# A minibinder against a Vibrio cholerae tetratricopeptide repeat protein

The target was a tetratricopeptide repeat protein from Vibrio cholerae, or possibly one domain of it. Its site was largely helical, with hydrophobic residues lying beside charged and polar ones.

Target sequence: LRGLSVSLSNLGEIEHNLVIYMLPKPPTLKASDFQQLHTSLGDSPHVLRDLSVSFNKLGDIEQQLGDLHAAKAAYAQSLAIFQQLHSTLGDSPPVLRDLIISLRDVANIERLLGRDTAATQTETELSLIQCLLAKVSDSTEA

Starting binder, 65 residues long: MLSSEQIAELILFFDRKTNKVEREFEKRGGKDRKGYLRELKEAADEFRYQLKNAGLFSDYSKFLQ

Co-folded model of the target and the binder:
Amino acid sequence: LRGLSVSLSNLGEIEHNLVIYMLPKPPTLKASDFQQLHTSLGDSPHVLRDLSVSFNKLGDIEQQLGDLHAAKAAYAQSLAIFQQLHSTLGDSPPVLRDLIISLRDVANIERLLGRDTAATQTETELSLIQCLLAKVSDSTEA
Amino acid sequence: MLSSEQIAELILFFDRKTNKVEREFEKRGGKDRKGYLRELKEAADEFRYQLKNAGLFSDYSKFLQ
């Protein structure tokens, strides 16, 4: 089992920080839908983490199926949630490791879609997080 | 809209279904890759459908063209 000892509770907002940072443009999603989720899942970081892992797995599946746009969408959702968890939980190594995996997947899919400027920006963030992980892990390379 | 409990149940369903598909593929020595991918697609489509109904996942493919 994957550590899904879940406690249901309410918490703050996902939509403002995650959606605006990643994809601020589409009017398809309503603010009340995100607030409803955040209220339901925001007090349960383990559920949010498991959801993010599931989005990442969805991205892997979509990539195997050859649907690179669907893969990008799933990886972007996974990254948005991991970024929220990083903001909430701080620079712990498990959080940073999850973020690194997600950033790498997003950068890779951006390259496959020909979005080289976006991929470079994502890779820059990836490098910063890798450096931060090394620092907080007391790496001898620091 | 799905409650957080229903979201957790959806996560478990997706995990169990995909793990079963992967396990069966490995048991057969990696044969029948088309069947494997079809079953993965079914799991992904169900997961995505339920998330879209809950407002947790938009169809980003239309925004990335």

At the start, helix 1 of the binder ran across target L41, L51, K57 and I61, while helix 2 covered F55, L58 and L65. A loop and a short third helix reached toward target Q77 and A73.

All structures and changes in binding described here came from computation, not experiment. Each variant was compared with the best design up to that point, called the reference.

## Helix 1 and the loop

The binder mutation L12→F ranked about level with the starting design. Neither side chain made steady contact with the target, so the larger ring had no evident partner. The reference was unchanged.

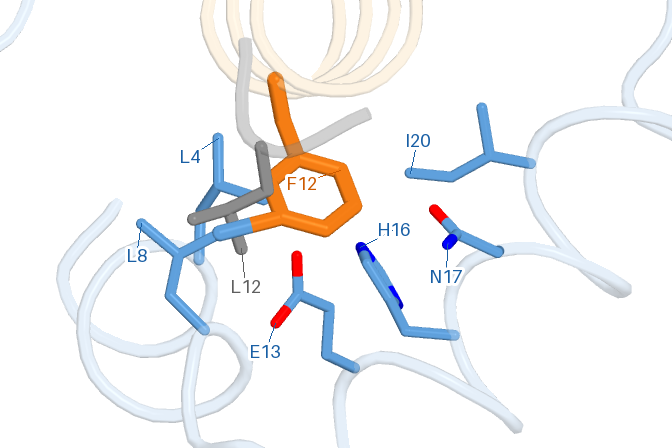
L12→F near target H16, N17 and I20, with the old side chain gray, the new one orange and target residues blue. Dashes in these pictures mark polar contacts in a single prediction; the text counts only contacts that most of the models share.

F14→Y together with L56→T was predicted to bind far worse, and no reliable bound arrangement emerged. Binder F14 had packed against target S54, K57, L58 and I61. L56, in the loop, had rested on target L37 and hydrogen-bonded to Q77 through its backbone. Both mutations put a hydroxyl where a nonpolar side chain had packed, and either could have been responsible.

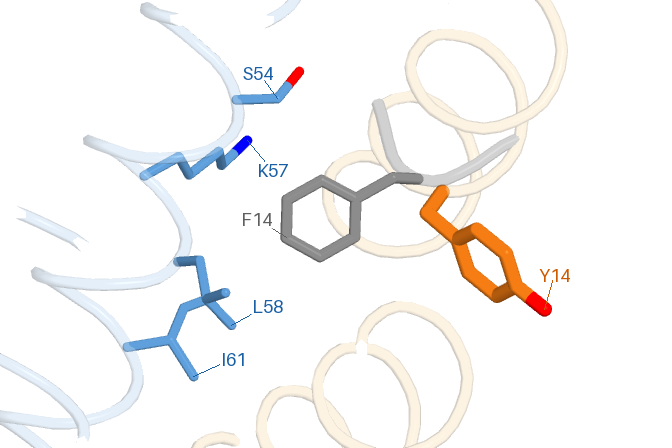
F14→Y, laid onto the earlier pose, with target S54, K57, L58 and I61.

A variant combining Q50→D, F57→Y and S58→I ranked higher and became the reference. The binder shifted, and the backbone of I58 hydrogen-bonded to target Q77, whereas S58 had made no steady contact. Position 57 lost its packing on target F55, and position 50 stayed unengaged. The loop may have sat more favorably, but no single mutation could be credited.

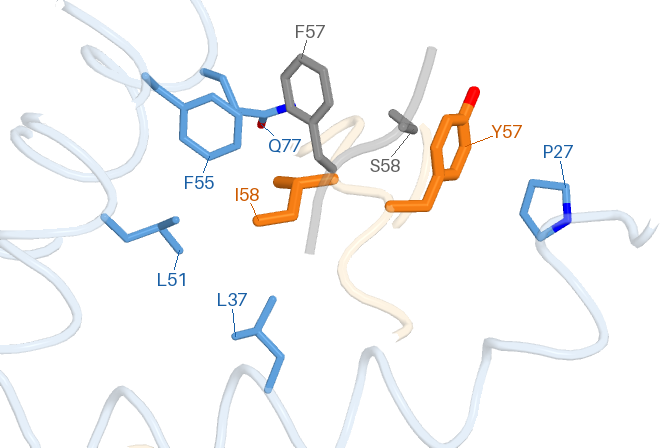
F57→Y and S58→I with target L37, L51, F55 and Q77, the old binder laid onto the new pose.

With F14→P, I58→A and L64→M, the design ranked far lower. Proline kept none of the packing of binder F14, and I7 lost target V47. A58 retained the backbone bond to target Q77, while position 64 made no steady contact either way. Proline was the likeliest cause, since it removes the ring and also disrupts a helix, although it was not tested alone.

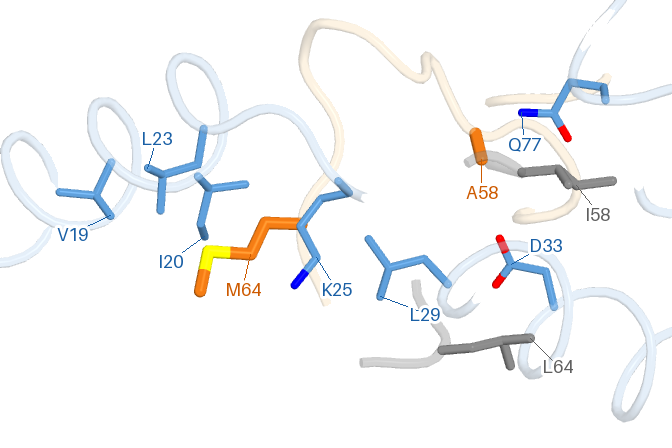
I58→A and L64→M with target L23, L29, D33 and Q77, the old binder laid onto the new pose.

Q6→E left predicted binding essentially unchanged. This helix 1 position had no lasting partner as either an amide or an acid, and the mutation was not kept.

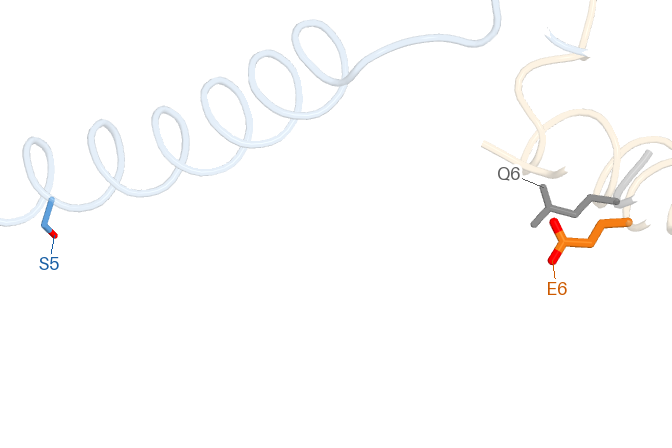
Q6→E beside target S5.

## Helix 3 and the flanking positions

Y49→F with Y60→L ranked alongside the reference and was set aside. Binder position 49 stayed clear of the target. Y60 had only grazed target Q77, and leucine packed on L29 and A73 in a shifted pose, yet this added packing brought no net benefit.

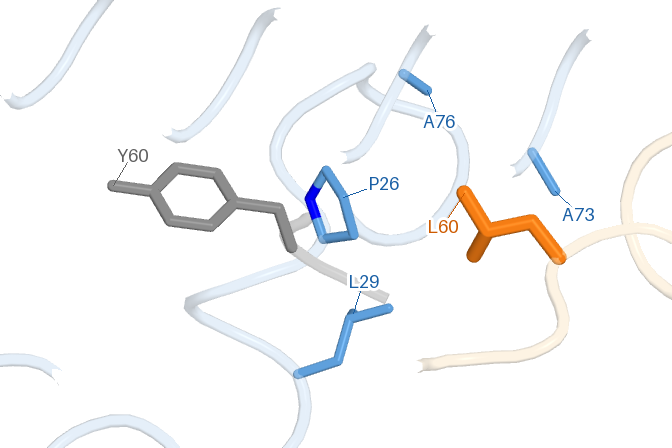
Y60→L with target P26, L29, A73 and A76, the old binder laid onto the new pose.

The pair R48→K and Y60→E was predicted to bind better and was carried forward. Lysine did what arginine had done, packing on target L58 and forming a salt bridge with target E62. Binder E60 lay against target A70 and A73, and F63 gained packing on A73 and A76. Small alanines can let a ring approach a helix closely, so better seating of helix 3 was a plausible explanation, though the two mutations were not separated.

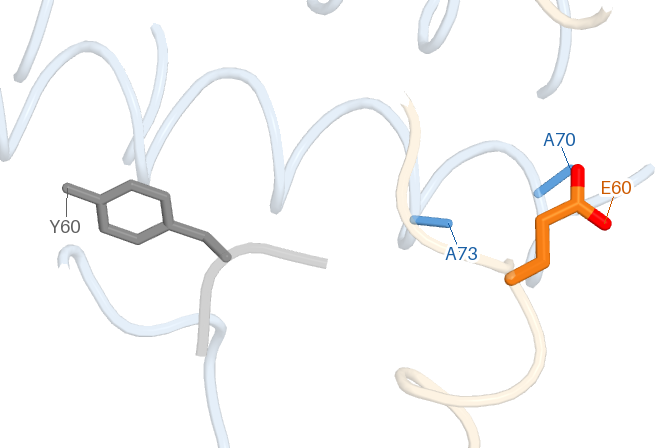
Y60→E with target A70 and A73, the old binder laid onto the new pose.

F13→W made no appreciable difference to the ranking and was not retained. Neither ring held a contact with the target. As the pose shifted, binder E22 replaced D15 as the salt-bridge partner of target K57, and I7 and F14 each lost some packing.

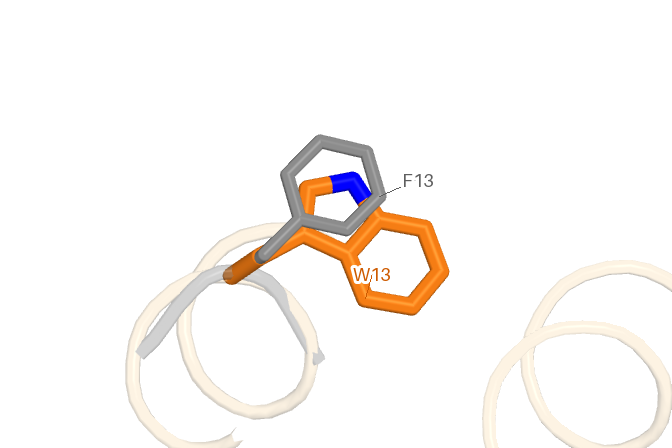
F13→W, the old binder laid onto the new pose, with no target residue close enough to draw.

The charge reversal K62→E in the binder ranked higher, giving a new reference. Lysine had brushed target H16, and glutamate only brushed T28 and L29. The clearer change lay in the loop, where binder Y57 now packed on target L58 and A74 and hydrogen-bonded to the A74 backbone. Binder E60 and L64 gave up contacts with target A73 and H69, respectively. The benefit therefore seemed indirect, arising from a pose that engaged the tyrosine.

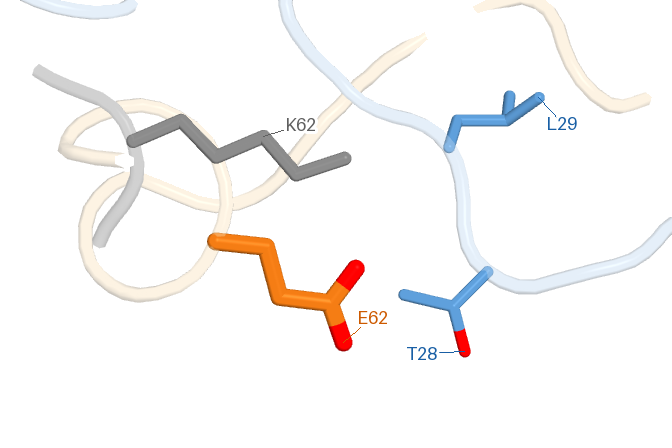
K62→E with target T28 and L29, the old binder laid onto the new pose.

Tested alone, L64→M was predicted to bind about as well as the reference, which stayed in place. Neither residue engaged the target steadily. This suggested that the same mutation had contributed little to the earlier large drop.

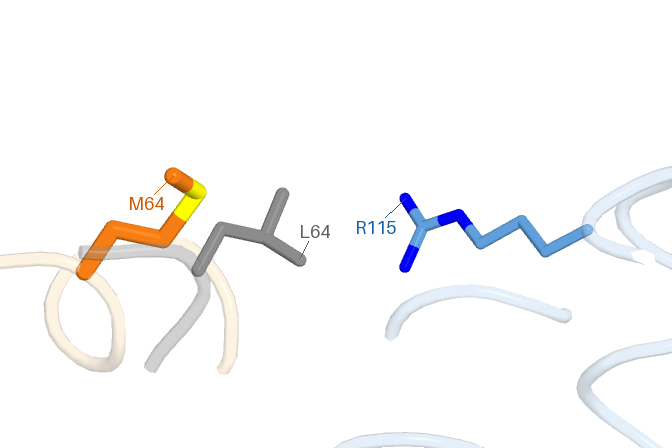
L64→M near target R115.

Predicted binding became worse with E62→S in the binder. Serine lost the light touch on target T28 and L29, and binder Y57 lost both its packing and its hydrogen bond at A74. New packing by binder M1 and S4 did not compensate. Of the three residues seen at position 62, only glutamate supported this placement of Y57, although its own contacts did not show why.

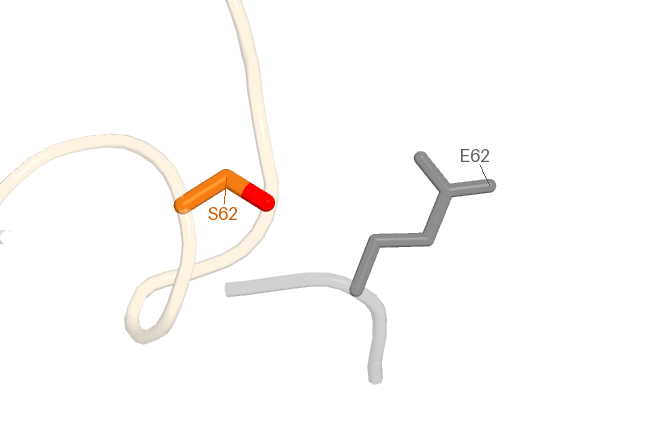
E62→S, the old binder laid onto the new pose, with no target residue close enough to draw.

## The loop and the central contacts

The combination of E22→Q, L56→I and L64→M ranked lower. Neutralizing binder E22 removed its salt bridge with target K57. Like the leucine before it, I56 touched the target only lightly, but neighboring Y57 lost target L58 and its bond to the A74 backbone. Because L64→M had been neutral alone, the lost charge, the branched loop residue or both were the probable causes.

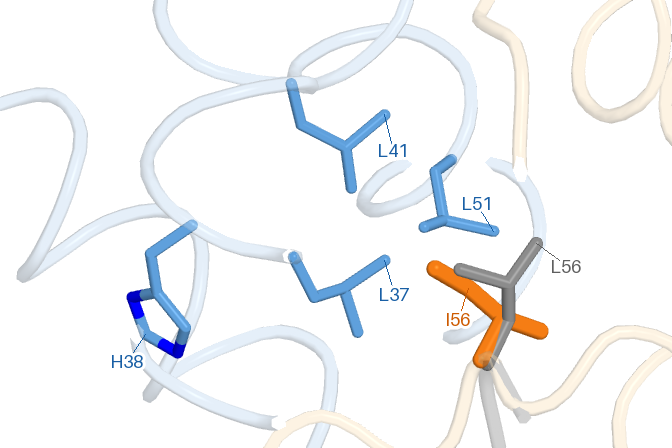
L56→I with target L37, H38, L41 and L51.

On its own, L56→Y was predicted to bind worse. Leucine had skimmed target F34, H38, L41, F55 and Q77, whereas tyrosine packed firmly on target L37 and L51. However, the pose moved and binder Y57 again came away from A74. Leucine apparently suited the loop's fit, and extra packing here seemed to cost a more useful interaction next door.

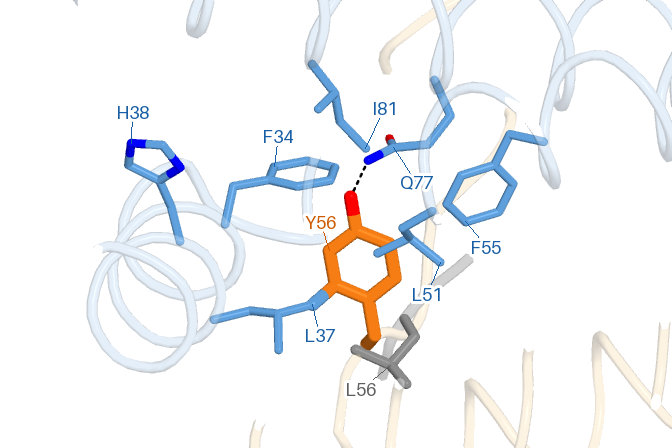
L56→Y with target F34, L37, H38, L51 and F55.

A variant carrying Q6→H, F14→M and N53→E ranked below the reference. Binder positions 6 and 53 had no steady contacts before or after. M14 kept the packing on target K57 but lost S54, L58 and I61, and binder N19 lost its hydrogen bond to K57. The flexible methionine probably covered this patch less well than a flat ring, though the other mutations could not be excluded.

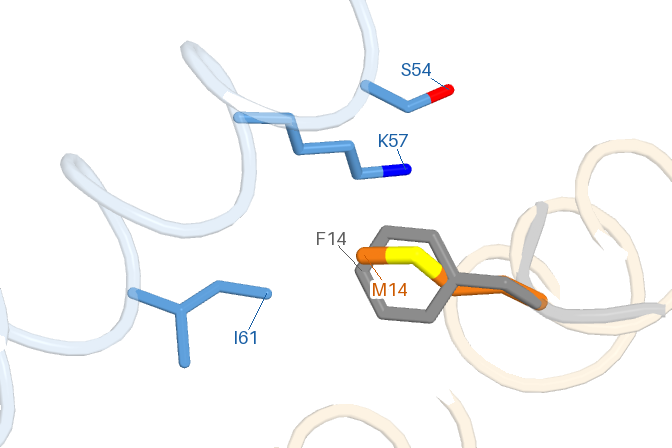
F14→M with target S54, K57 and I61, the old binder laid onto the new pose.

K48→A also ranked lower. Alanine could not form the salt bridge with target E62 and scarcely reached L58. Farther away, binder I58 lost its bond to target Q77 and F63 lost A73. Lysine and arginine both offer a long nonpolar stem ending in a positive charge, which probably explained their fit beside a leucine and a glutamate.

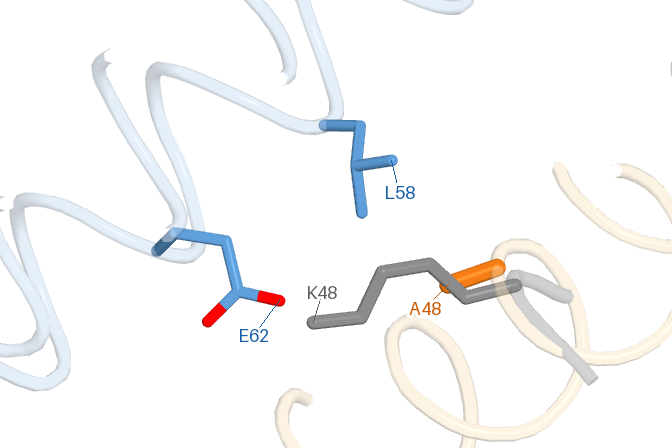
K48→A with target L58 and E62.

Introducing M1→V and L51→K gave worse predicted binding. Binder M1 had merely grazed target S40, but binder L51 had packed on F55, and neither replacement made steady contact. The hydrogen bonds from binder S4 to target S44 and from Y57 to A74 also disappeared. Placing a charge at a hydrophobic contact was the more likely cause.

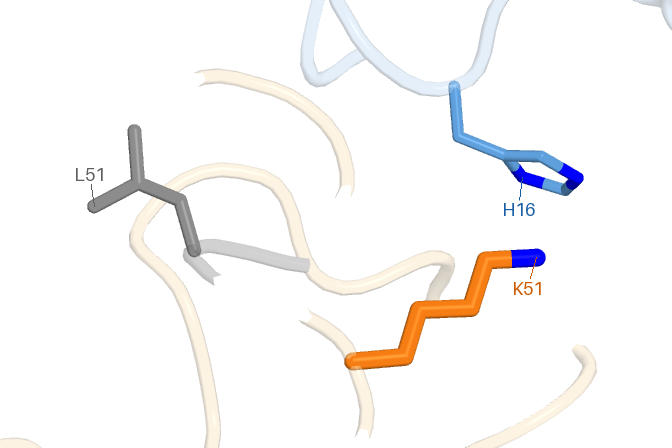
L51→K with target H16, the old binder laid onto the new pose.

## The rim of the interface

L37→R with F63→Y ranked much the same as the reference and was not adopted. Binder L37 had packed on target Q64 and L65; arginine kept the L65 packing and hydrogen-bonded to both backbones. Y63 preserved the ring's contacts with target A73, A76 and Q77 and added A31. Binder F14, L40 and I58 each lost some packing, perhaps offsetting these gains.

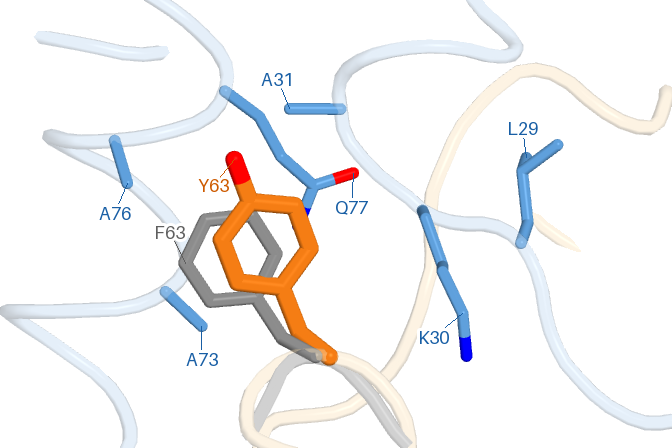
F63→Y with target A31, A73, A76 and Q77, the old binder laid onto the new pose.

E22→D and Y57→Q together were predicted to bind worse. The shorter aspartate kept its charge but made no salt bridge with target K57. Binder Y57 had packed on target F55, L58, A74 and Q77 and bonded to the A74 backbone, while glutamine only grazed L29, K30 and D33. Lost reach and lost aromatic surface could each have contributed.

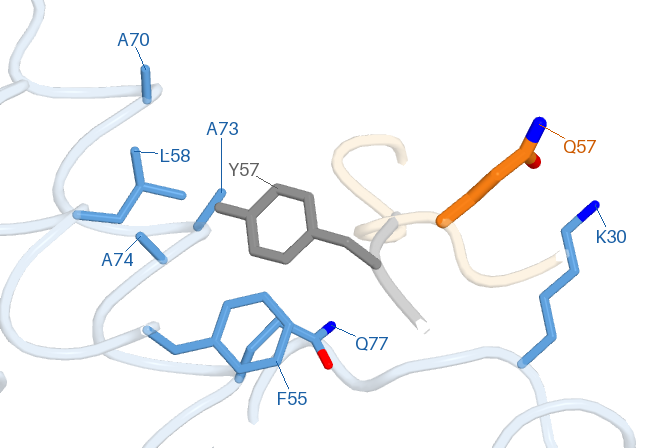
Y57→Q with target K30, F55, L58, A74 and Q77.

The ranking held roughly steady with E46→L and D50→F, so the reference stood. Neither acidic binder residue had made steady contact. L46 found target L11 in a shifted pose, but F50 remained unengaged, and the added hydrophobic surface gave no net advantage.

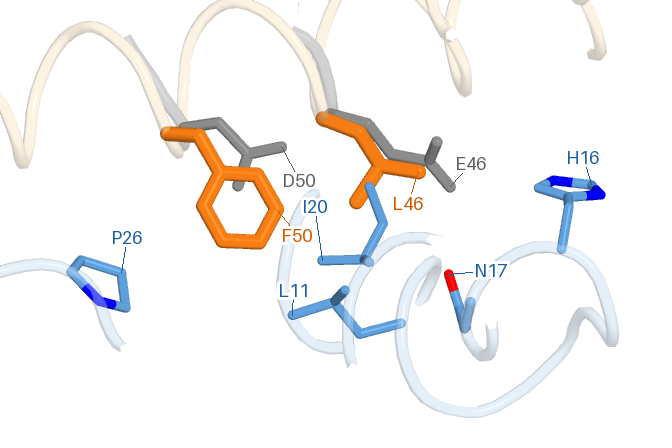
E46→L and D50→F with target L11, H16 and I20, the old binder laid onto the new pose.

## What the target wants from a binder

The best design carried R48→K, Q50→D, F57→Y, S58→I, Y60→E and K62→E. It ranked far higher than the start, and its interface was predicted with confidence.

Best sequence: MLSSEQIAELILFFDRKTNKVEREFEKRGGKDRKGYLRELKEAADEFKYDLKNAGLYIDESEFLQ

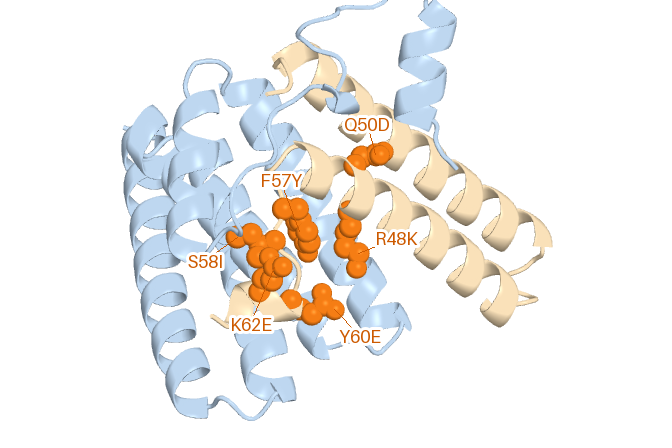
The whole final complex, target pale blue and binder pale orange, with side chains that differ from the start as orange spheres.

The predictions favored a hydrophobic center, with binder F14 against target S54, K57, L58 and I61, and binder L51 against F55. Every variant that replaced either ranked lower, though always with other mutations present. Binder I7, I11, L40 and F47 extended this packing but were never varied.

Around that center, the predictions favored long side chains complementary to the target's charges: lysine or arginine at binder position 48 for target E62, and probably glutamate at 22 for target K57, which also hydrogen-bonded to binder T18 and N19.

In the loop, the favored arrangement was leucine at 56, tyrosine at 57 reaching the target A74 backbone, and I58 bonding through its backbone to target Q77. Helix 3 supported it with glutamate at 62 and an aromatic ring at 63 over target A73 and A76.

The predictions argued against proline or weaker packing at binder position 14, a charge at 51, a short side chain at 48, and changes that pulled Y57 from A74. Enlarging hydrophobic residues that lay outside the interface brought no predicted gain.